# Side-chain choices in a minibinder against a prefoldin subunit

The target is a prefoldin subunit, or possibly one domain of it, from an archaeon of the DPANN group. The site combines a pair of β-strands with the helices beside them.

Target sequence: MNLTNEQPSQEDLMQFEQSRNQLMGVSGQKQQLQAQTNLLGKSLEELDKTTEKKVYKAVGNILILSDVIQTKKELKETKESIDLRVKTLQKQEDILVQKLNKIRAKIQGKPAEEETETKKNSKTKK

Starting minibinder, 66 residues: MSKEELIRAFEAELRKLIGKEVIRLSDFRELRSMAEDPEIYPEVREFIRIIPYGDGQEIVILRKPQ

Predicted starting complex, target first:
């Protein structure tokens, strides 16, 4: 009488592959935005260090004189927008990982785990 | 040309551009090319700082020579 529930449908296998592909896309986009926001952070640091009150913004084939304060404000707002987007992508990434774990457990006949993901280690190498 | 003459030429060109509301990109590229001369680059690089803005755009800080 037992036996049962484990044979995963073709739907389960297809959902696994779809979610895996979505995860790869979300992770790639997150990494791209993280690189962009890191660059903006360094740009803001450079603007904080300058004693000049004016800078030039390259727009098409000209440089337009702009206030450092206004330029820092614009970069900060852009960075905040990107940081929010990264947070959203992180949440989507976490949801997809949880979904993949549940589908994988179902395919292998294991019960789904309840644990939330903990902070992972970062390592730097030479 | 001497190193000092090259620096003075760079500073003169920089003074023509700095403070304008609009600088043509071609004029800036000429200034940048002068600054990249290995003989003077260490002395003049502080007057031109290029900061990436994102999306391939740049912010340029021009500093007036003393």
């Amino acid at each position: 009488m037992n036996l049962t529930n484990e044979q995963p449908s073709q739907e389960d296998l297809m959902q696994f592959e779809q979610s895996r592909n979505q995860l790869m896309g979300v992770s790639g986009q997150k990494q791209q935005l993280q690189a962009q926001t890191n660059l903006l952070g360094k740009s803001l640091e450079e603007l904080d260090k300058t004693t000049e009150k004016k800078v030039y913004k390259a727009v098409g084939n000209i440089l337009i004189l702009s206030d450092v304060i206004q330029t820092k404000k614009e970069l900060k707002e852009t960075k905040e927008s990107i940081d929010l987007r990264v947070k959203t992508l992180q949440k989507q990434e976490d949801i997809l990982v949880q979904k993949l774990n549940k589908i994988r457990a179902k395919i292998q006949g294991k019960p789904a785990e309840e644990e939330t993901e903990t902070k992972k280690n970062s390592k730097t190498k030479k | 040309m001497s190193k000092e003459e090259l620096i003075r030429a760079f500073e003169a060109e920089l003074r023509k551009l700095i403070g304008k509301e609009v600088i043509r990109l071609s004029d800036f590229r000429e200034l940048r090319s002068m600054a990249e001369d290995p003989e003077i680059y260490p002395e003049v690089r502080e007057f031109i700082r290029i900061i990436p803005y994102g999306d391939g755009q740049e912010i340029v800080i021009l500093r007036k020579p003393q």

The target's strands span V55 to L65, and its helices contribute L39, L40, S43, E46, L47, T71 and L75. All structures and binding effects described here come from computation rather than experiment. Mutations are always in the binder, and each variant is built on and compared with the baseline, the best design up to that point.

## Strand pairing around target Y56 and L63

Following L to P at position 17, I to A at 23 and R to F at 49, the complex is predicted to be much less stable. No reliable pose emerges. Alanine shortens a first-strand side chain that rests on target Y56, phenylalanine cannot form the salt bridge to target E46, and proline may disrupt the first helix.

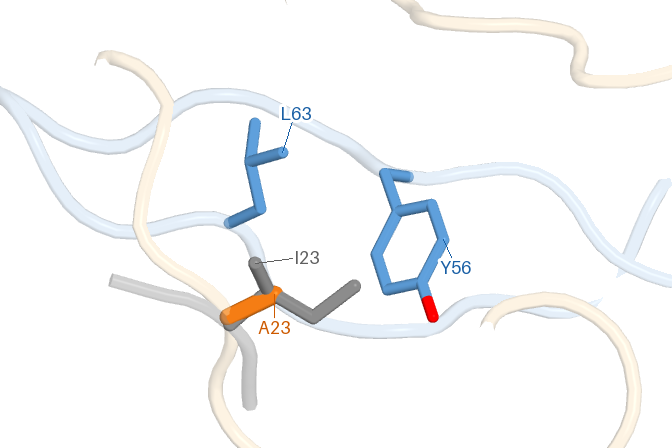
I to A at position 23 beside target Y56 and L63, with the old side chain gray, the new one orange and target residues blue. Throughout, dashed lines are the polar contacts of just the one model drawn; the text goes by what most predictions agree on, which may be fewer bonds.

Once F to Y at position 47, V to A at 60 and L to M at 62 are introduced, binding is expected to stay roughly level. Position 47 makes no lasting target contact. In the third strand, A60 keeps its backbone hydrogen bond to target Y56 but no longer reaches target L63, while M62 covers Y56 as leucine does.

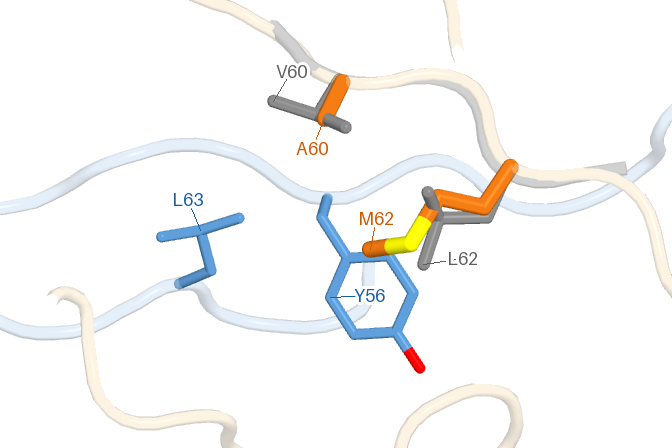
V to A at position 60 and L to M at 62, with target Y56 and L63.

Engagement by the variant with E to W at position 21 and I to W at 23 is predicted to wane sharply. Backbone bonds to target L65 and L63 persist, and W23 even adds a hydrogen bond to target Y56 and packing on L63. These contacts do not explain the decline.

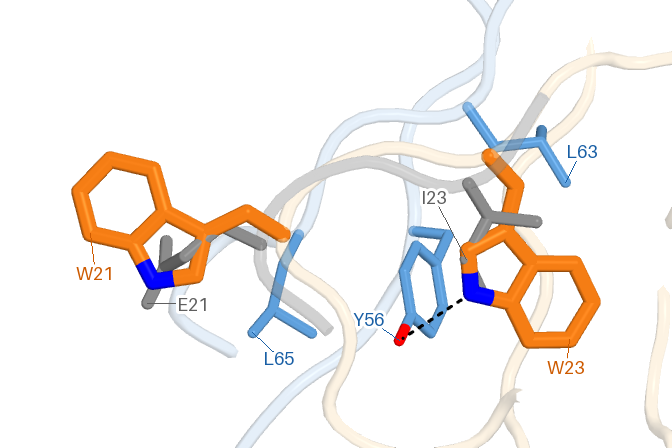
E to W at position 21 and I to W at 23, with target Y56, L63 and L65.

## The helical face around target S43

With I to L at position 51 and Y to Q at 53, the binder is predicted to hold the target more firmly. Second-strand L51 stays against target S43 and E46 but leaves L47, which binder I61 now reaches. Loop residue Q53 retains tyrosine's contact with target L75, adds L40 and hydrogen-bonds to S43, as binder P52 loses its own bond there. Glutamine plausibly suits a hydroxyl set among leucines, though neither mutation is tested alone. Both enter the baseline.

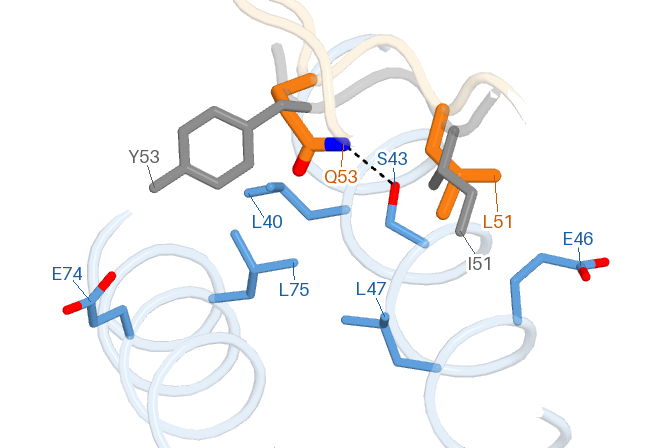
I to L at position 51 and Y to Q at 53, with target L40, S43, E46, L47 and L75.

Following K to I at position 20, L to A at 51 and Q to I at 57, the modelled complex is far less stable. The pose shifts, bringing I57 against target Y56 and L63. Position 20 loses its backbone bond to Y56, and A51, perhaps too short, has no persistent contact with the target helix.

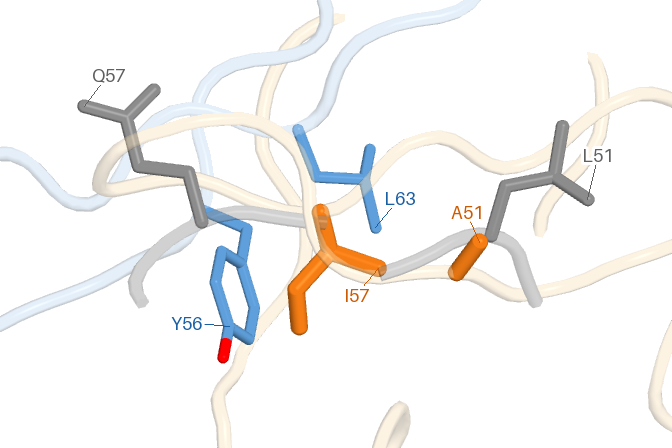
L to A at position 51 and Q to I at 57 near target Y56 and L63, with the old binder superposed on the new pose.

## Loops and strand edges

Once E to S at position 21, V to K at 60 and R to H at 63 are introduced, binding is expected to fall steeply. The pose becomes uncertain. In the baseline, these positions meet target L65, Y56 and E52, respectively. Lysine may put a charge where the paired strands leave little room for water.

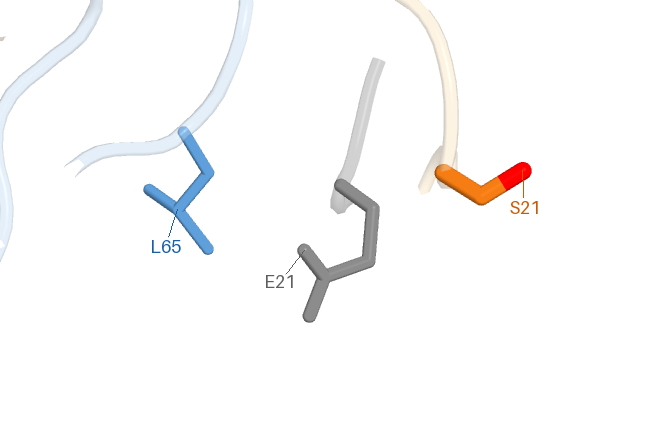
E to S at position 21 near target L65, superposed on the earlier design's pose.

Engagement by the variant with K to E at position 20, V to I at 22 and E to Q at 58 is predicted to remain about the same. Positions 20 and 58 keep their backbone bonds to target Y56 and A58, and I22 still lies on target I62. Bonds made through the backbone can survive a change of side-chain charge.

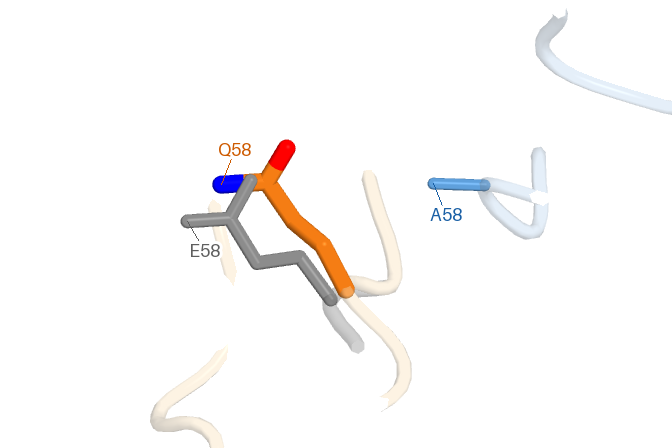
E to Q at position 58, with target A58.

With K to Y at position 20 and L to N at 51, the binder is predicted to hold the target far less firmly. No dependable pose is found. Asparagine is shorter and more polar than the leucine lying against target S43 and E46, while tyrosine may disturb the loop that bonds to target Y56.

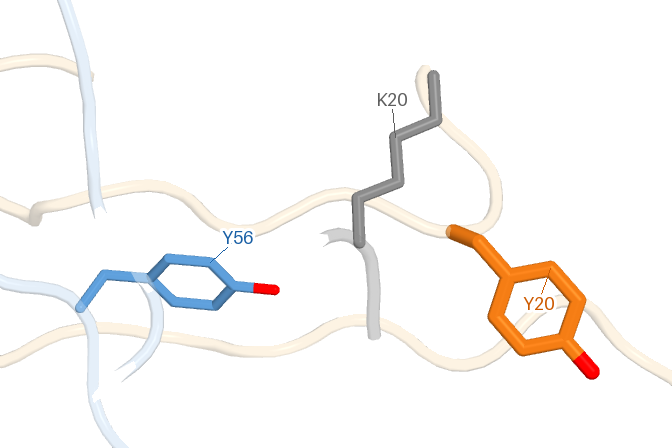
K to Y at position 20 near target Y56, superposed on the earlier design's pose.

Following K to M at position 20, P to A at 52 and I to F at 61, predicted stability drops greatly. The binder's placement is unresolved. Phenylalanine may overfill isoleucine's space among target E46, L47 and V55, but the altered loop or the missing proline could also be responsible.

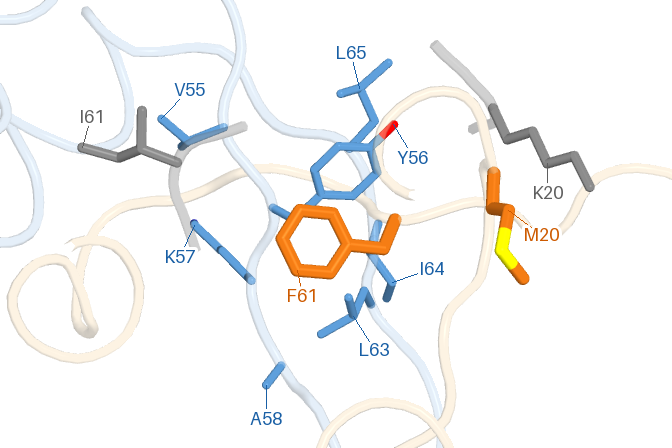
K to M at position 20 and I to F at 61 near target V55, Y56 and L63, superposed on the earlier design's pose.

Once I to V at position 18 and P to F at 52 are introduced, binding is expected to decrease greatly. No trustworthy pose results. In the baseline, I18 only grazes target Y56, and P52 target L39 and S43, so lost contacts explain little. Proline may instead help shape the binder's backbone.

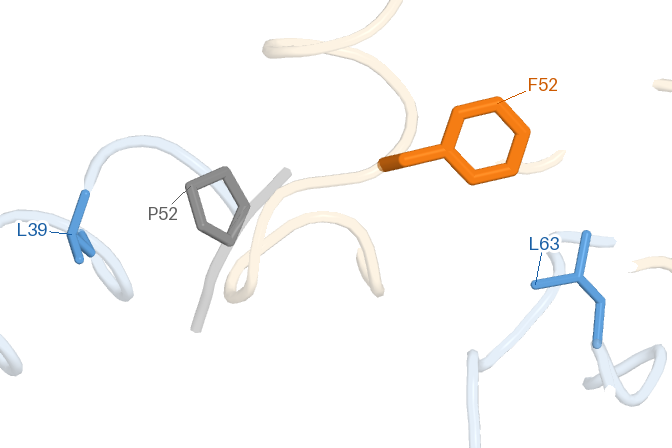
P to F at position 52 near target L39 and L63, superposed on the earlier design's pose.

## The binder's third strand and its neighbours

Engagement by the variant with E to V at position 58, L to M at 62 and R to K at 63 is predicted to intensify. These positions keep their contacts with target A58, Y56 and E52, respectively. In addition, binder Q57 settles on A58 and binder I61 reaches E52. Valine favors β-structure and may steady the strand, although its share cannot be separated. All three mutations join the baseline.

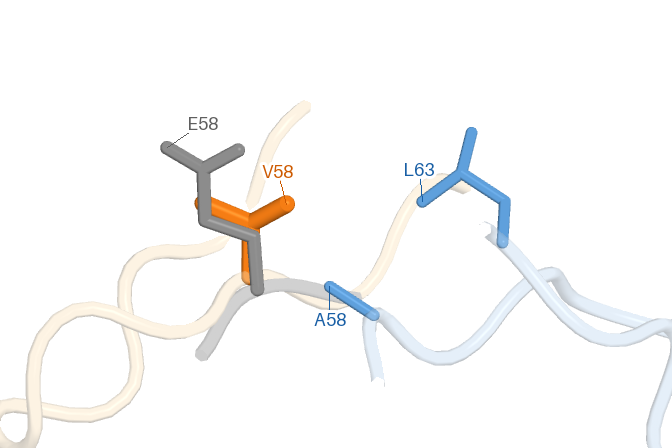
E to V at position 58, with target A58 and L63.

With S to D at position 26 and V to A at 60, the modelled binder holds the target less firmly. Position 26, in the second helix, makes no sustained target contact. Both A60 and binder I23 lose their packing on target L63, and binder Q53 loses its bond to target S43. Because A60 appears earlier in a neutral variant, it need not be the sole cause.

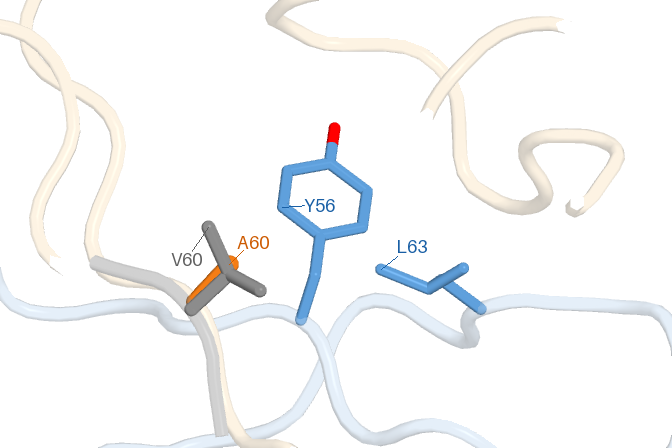
V to A at position 60, with target Y56 and L63.

Following G to V at position 19, E to V at 21 and V to M at 60, the complex is predicted to be much less stable. No pose is well supported. All three positions normally form backbone bonds to target Y56 or L65. Valine may strain a loop shaped by glycine, and methionine may crowd target L63.

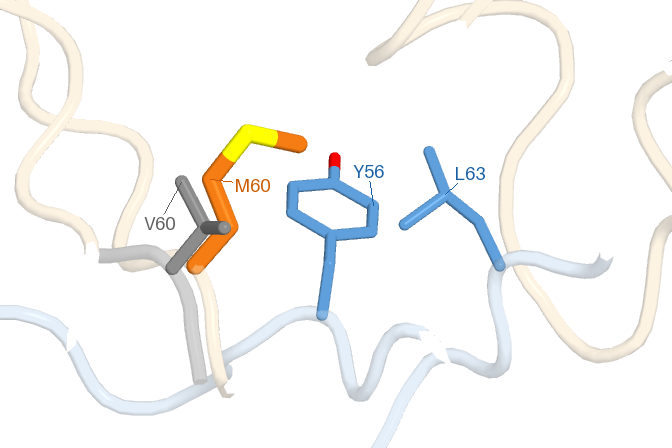
V to M at position 60, with target Y56 and L63.

Once L to V at position 51, Q to M at 53 and I to V at 61 are introduced, binding is expected to decrease markedly. V51 trades target E46 for L47, and M53 contacts target L75 in place of L40 and S43. V61 only skims target L47, T50, E52 and V55, suggesting that it underfills the space isoleucine occupies.

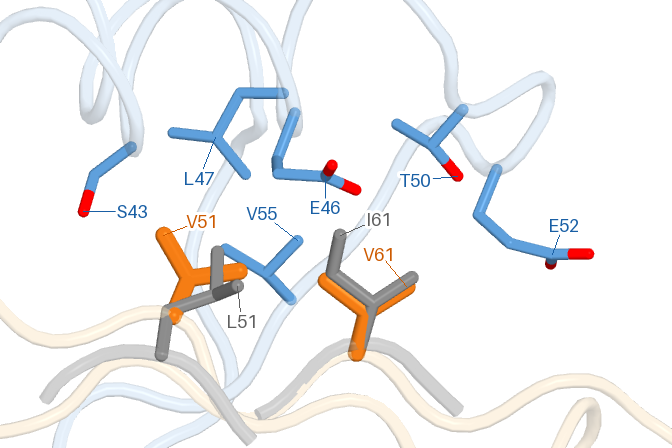
L to V at position 51 and I to V at 61, with target S43, E46, L47, T50, E52 and V55.

## The margins of the paired strands

Engagement by the variant with V to T at position 22 and L to M at 25 is predicted to persist essentially unchanged. Threonine, similar in shape to valine, still rests on target I62. In the second helix, M25 reproduces leucine's backbone bond to target N61 and its packing on N61 and L63.

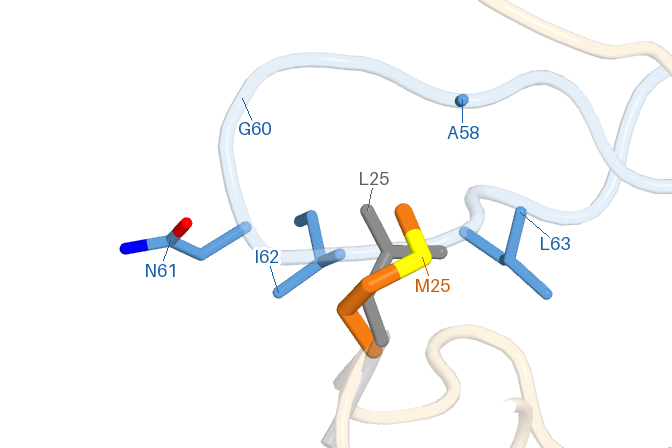
L to M at position 25, with target N61, I62 and L63.

With L to M at position 25 and V to A at 60, the binder is predicted to hold the target about as firmly. M25 again preserves leucine's contacts. A60 and binder I23 lose their packing on target L63, so that loss does not always bring an evident penalty.

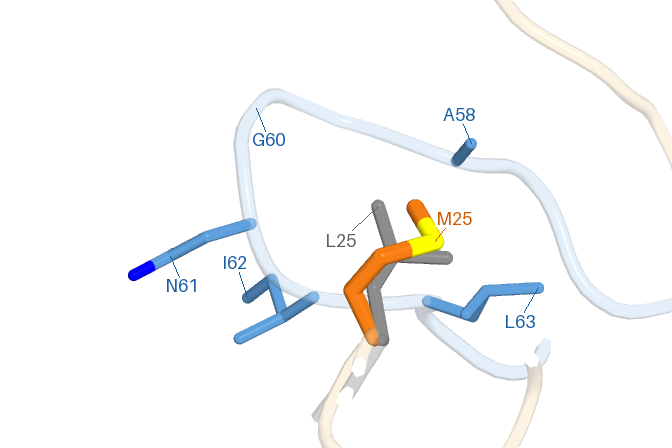
L to M at position 25, with target G60, N61 and L63.

Following V to F at position 22 and V to A at both 58 and 60, the modelled complex is less stable. F22 extends from target I62 to I64, and both alanines retain their backbone bonds. However, A60 and binder I23 leave target L63, and binder Q57 leaves target A58. Paired alanines may loosen the strand, since they favor β-structure less than valines do.

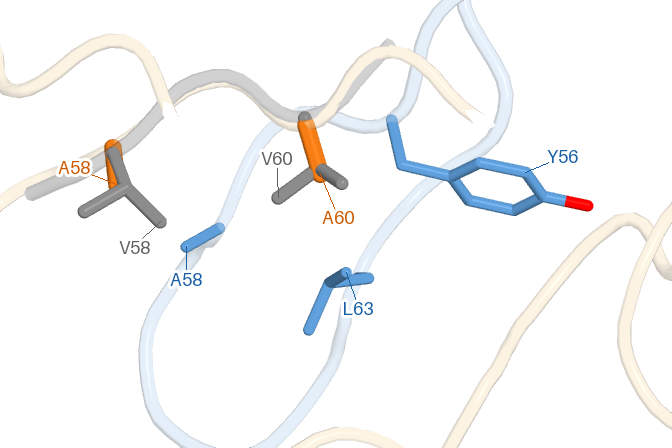
V to A at positions 58 and 60, with target Y56, A58 and L63.

Once I to R at position 18, R to E at 24 and I to K at 59 are introduced, binding is expected to stay about level. R18 forms a salt bridge with target E52, while E24 only brushes the target. K59 exchanges target V55 and L75 for T71, so gains and losses may offset each other.

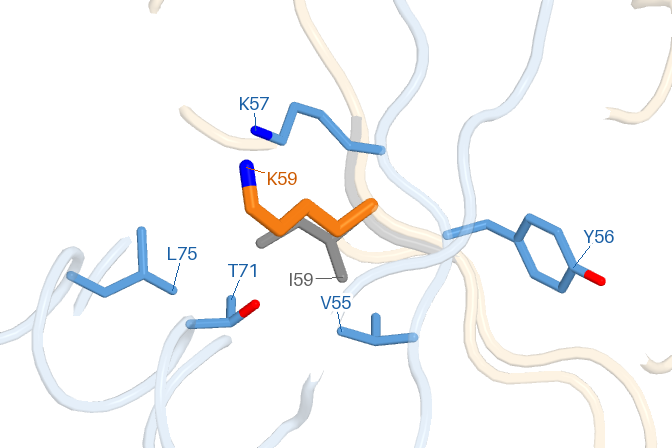
I to K at position 59, with target V55, T71 and L75.

Engagement by the variant with E to D at position 21, Q to F at 53 and I to V at 59 is predicted to wane strongly. D21 keeps its backbone bond to target L65, but F53 moves from target L40 and S43 to K57, T71 and L75. The third strand appears to slip by one residue: V59 takes over binder V60's bond to target Y56, and binder Q57 takes over V58's bond to target A58. Binder R49 also approaches the like-charged target K49.

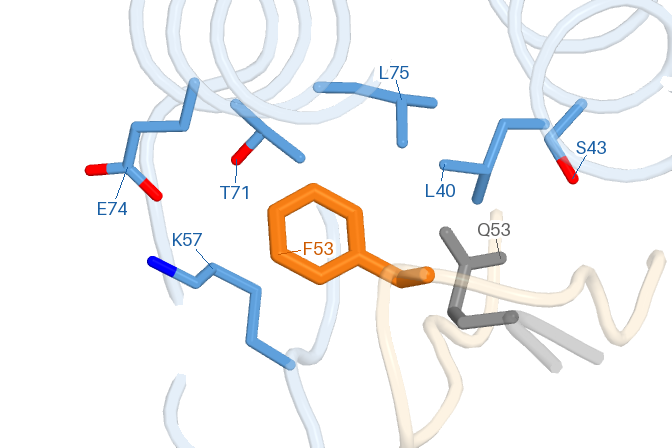
Q to F at position 53, with target L40, S43, K57, T71 and L75.

## The interface as a whole

The best design carries L51, Q53, V58, M62 and K63. It is predicted to bind far better than the starting minibinder, and its interface is modelled with confidence.

Final sequence: MSKEELIRAFEAELRKLIGKEVIRLSDFRELRSMAEDPEIYPEVREFIRILPQGDGQVIVIMKKPQ

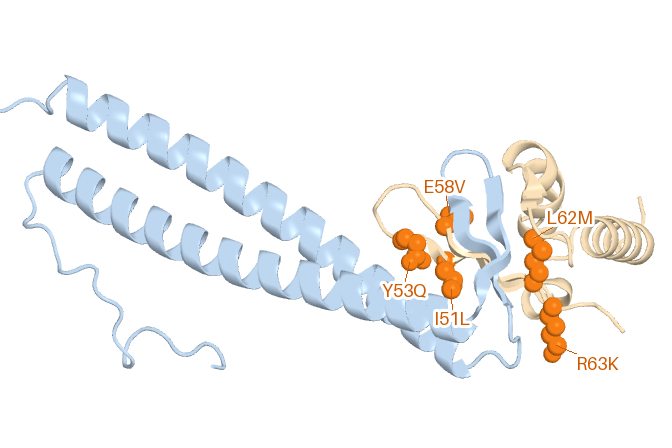
The final complex, with the target pale blue, the binder pale orange and side chains that differ from the start as orange spheres.

The predictions favor a binder that pairs with both target strands. Binder positions 21, 23 and 25 bond through the backbone to target L65, L63 and N61, positions 19, 20 and 60 to target Y56, and position 58 to target A58. Nonpolar side chains cover this pairing: I23, L25, F28 and V60 on target L63, and I23 and M62 on target Y56. Positions 22 and 25 tolerate conservative changes, whereas alanine at 60 is neutral at best.

Against the target's helices, the predictions favor binder L51 for packing, Q53 for a hydrogen bond to target S43, R49 opposite target E46, and I61 between target L47 and V55.

Changes to avoid include smaller residues at 51, alanine or tryptophan at 23, long side chains at 60, valine or phenylalanine at 61, hydrophobic residues at 20, and replacement of binder G19, E21 or P52. Each occurs only alongside other mutations, so these cautions remain inferences from combinations predicted to bind poorly.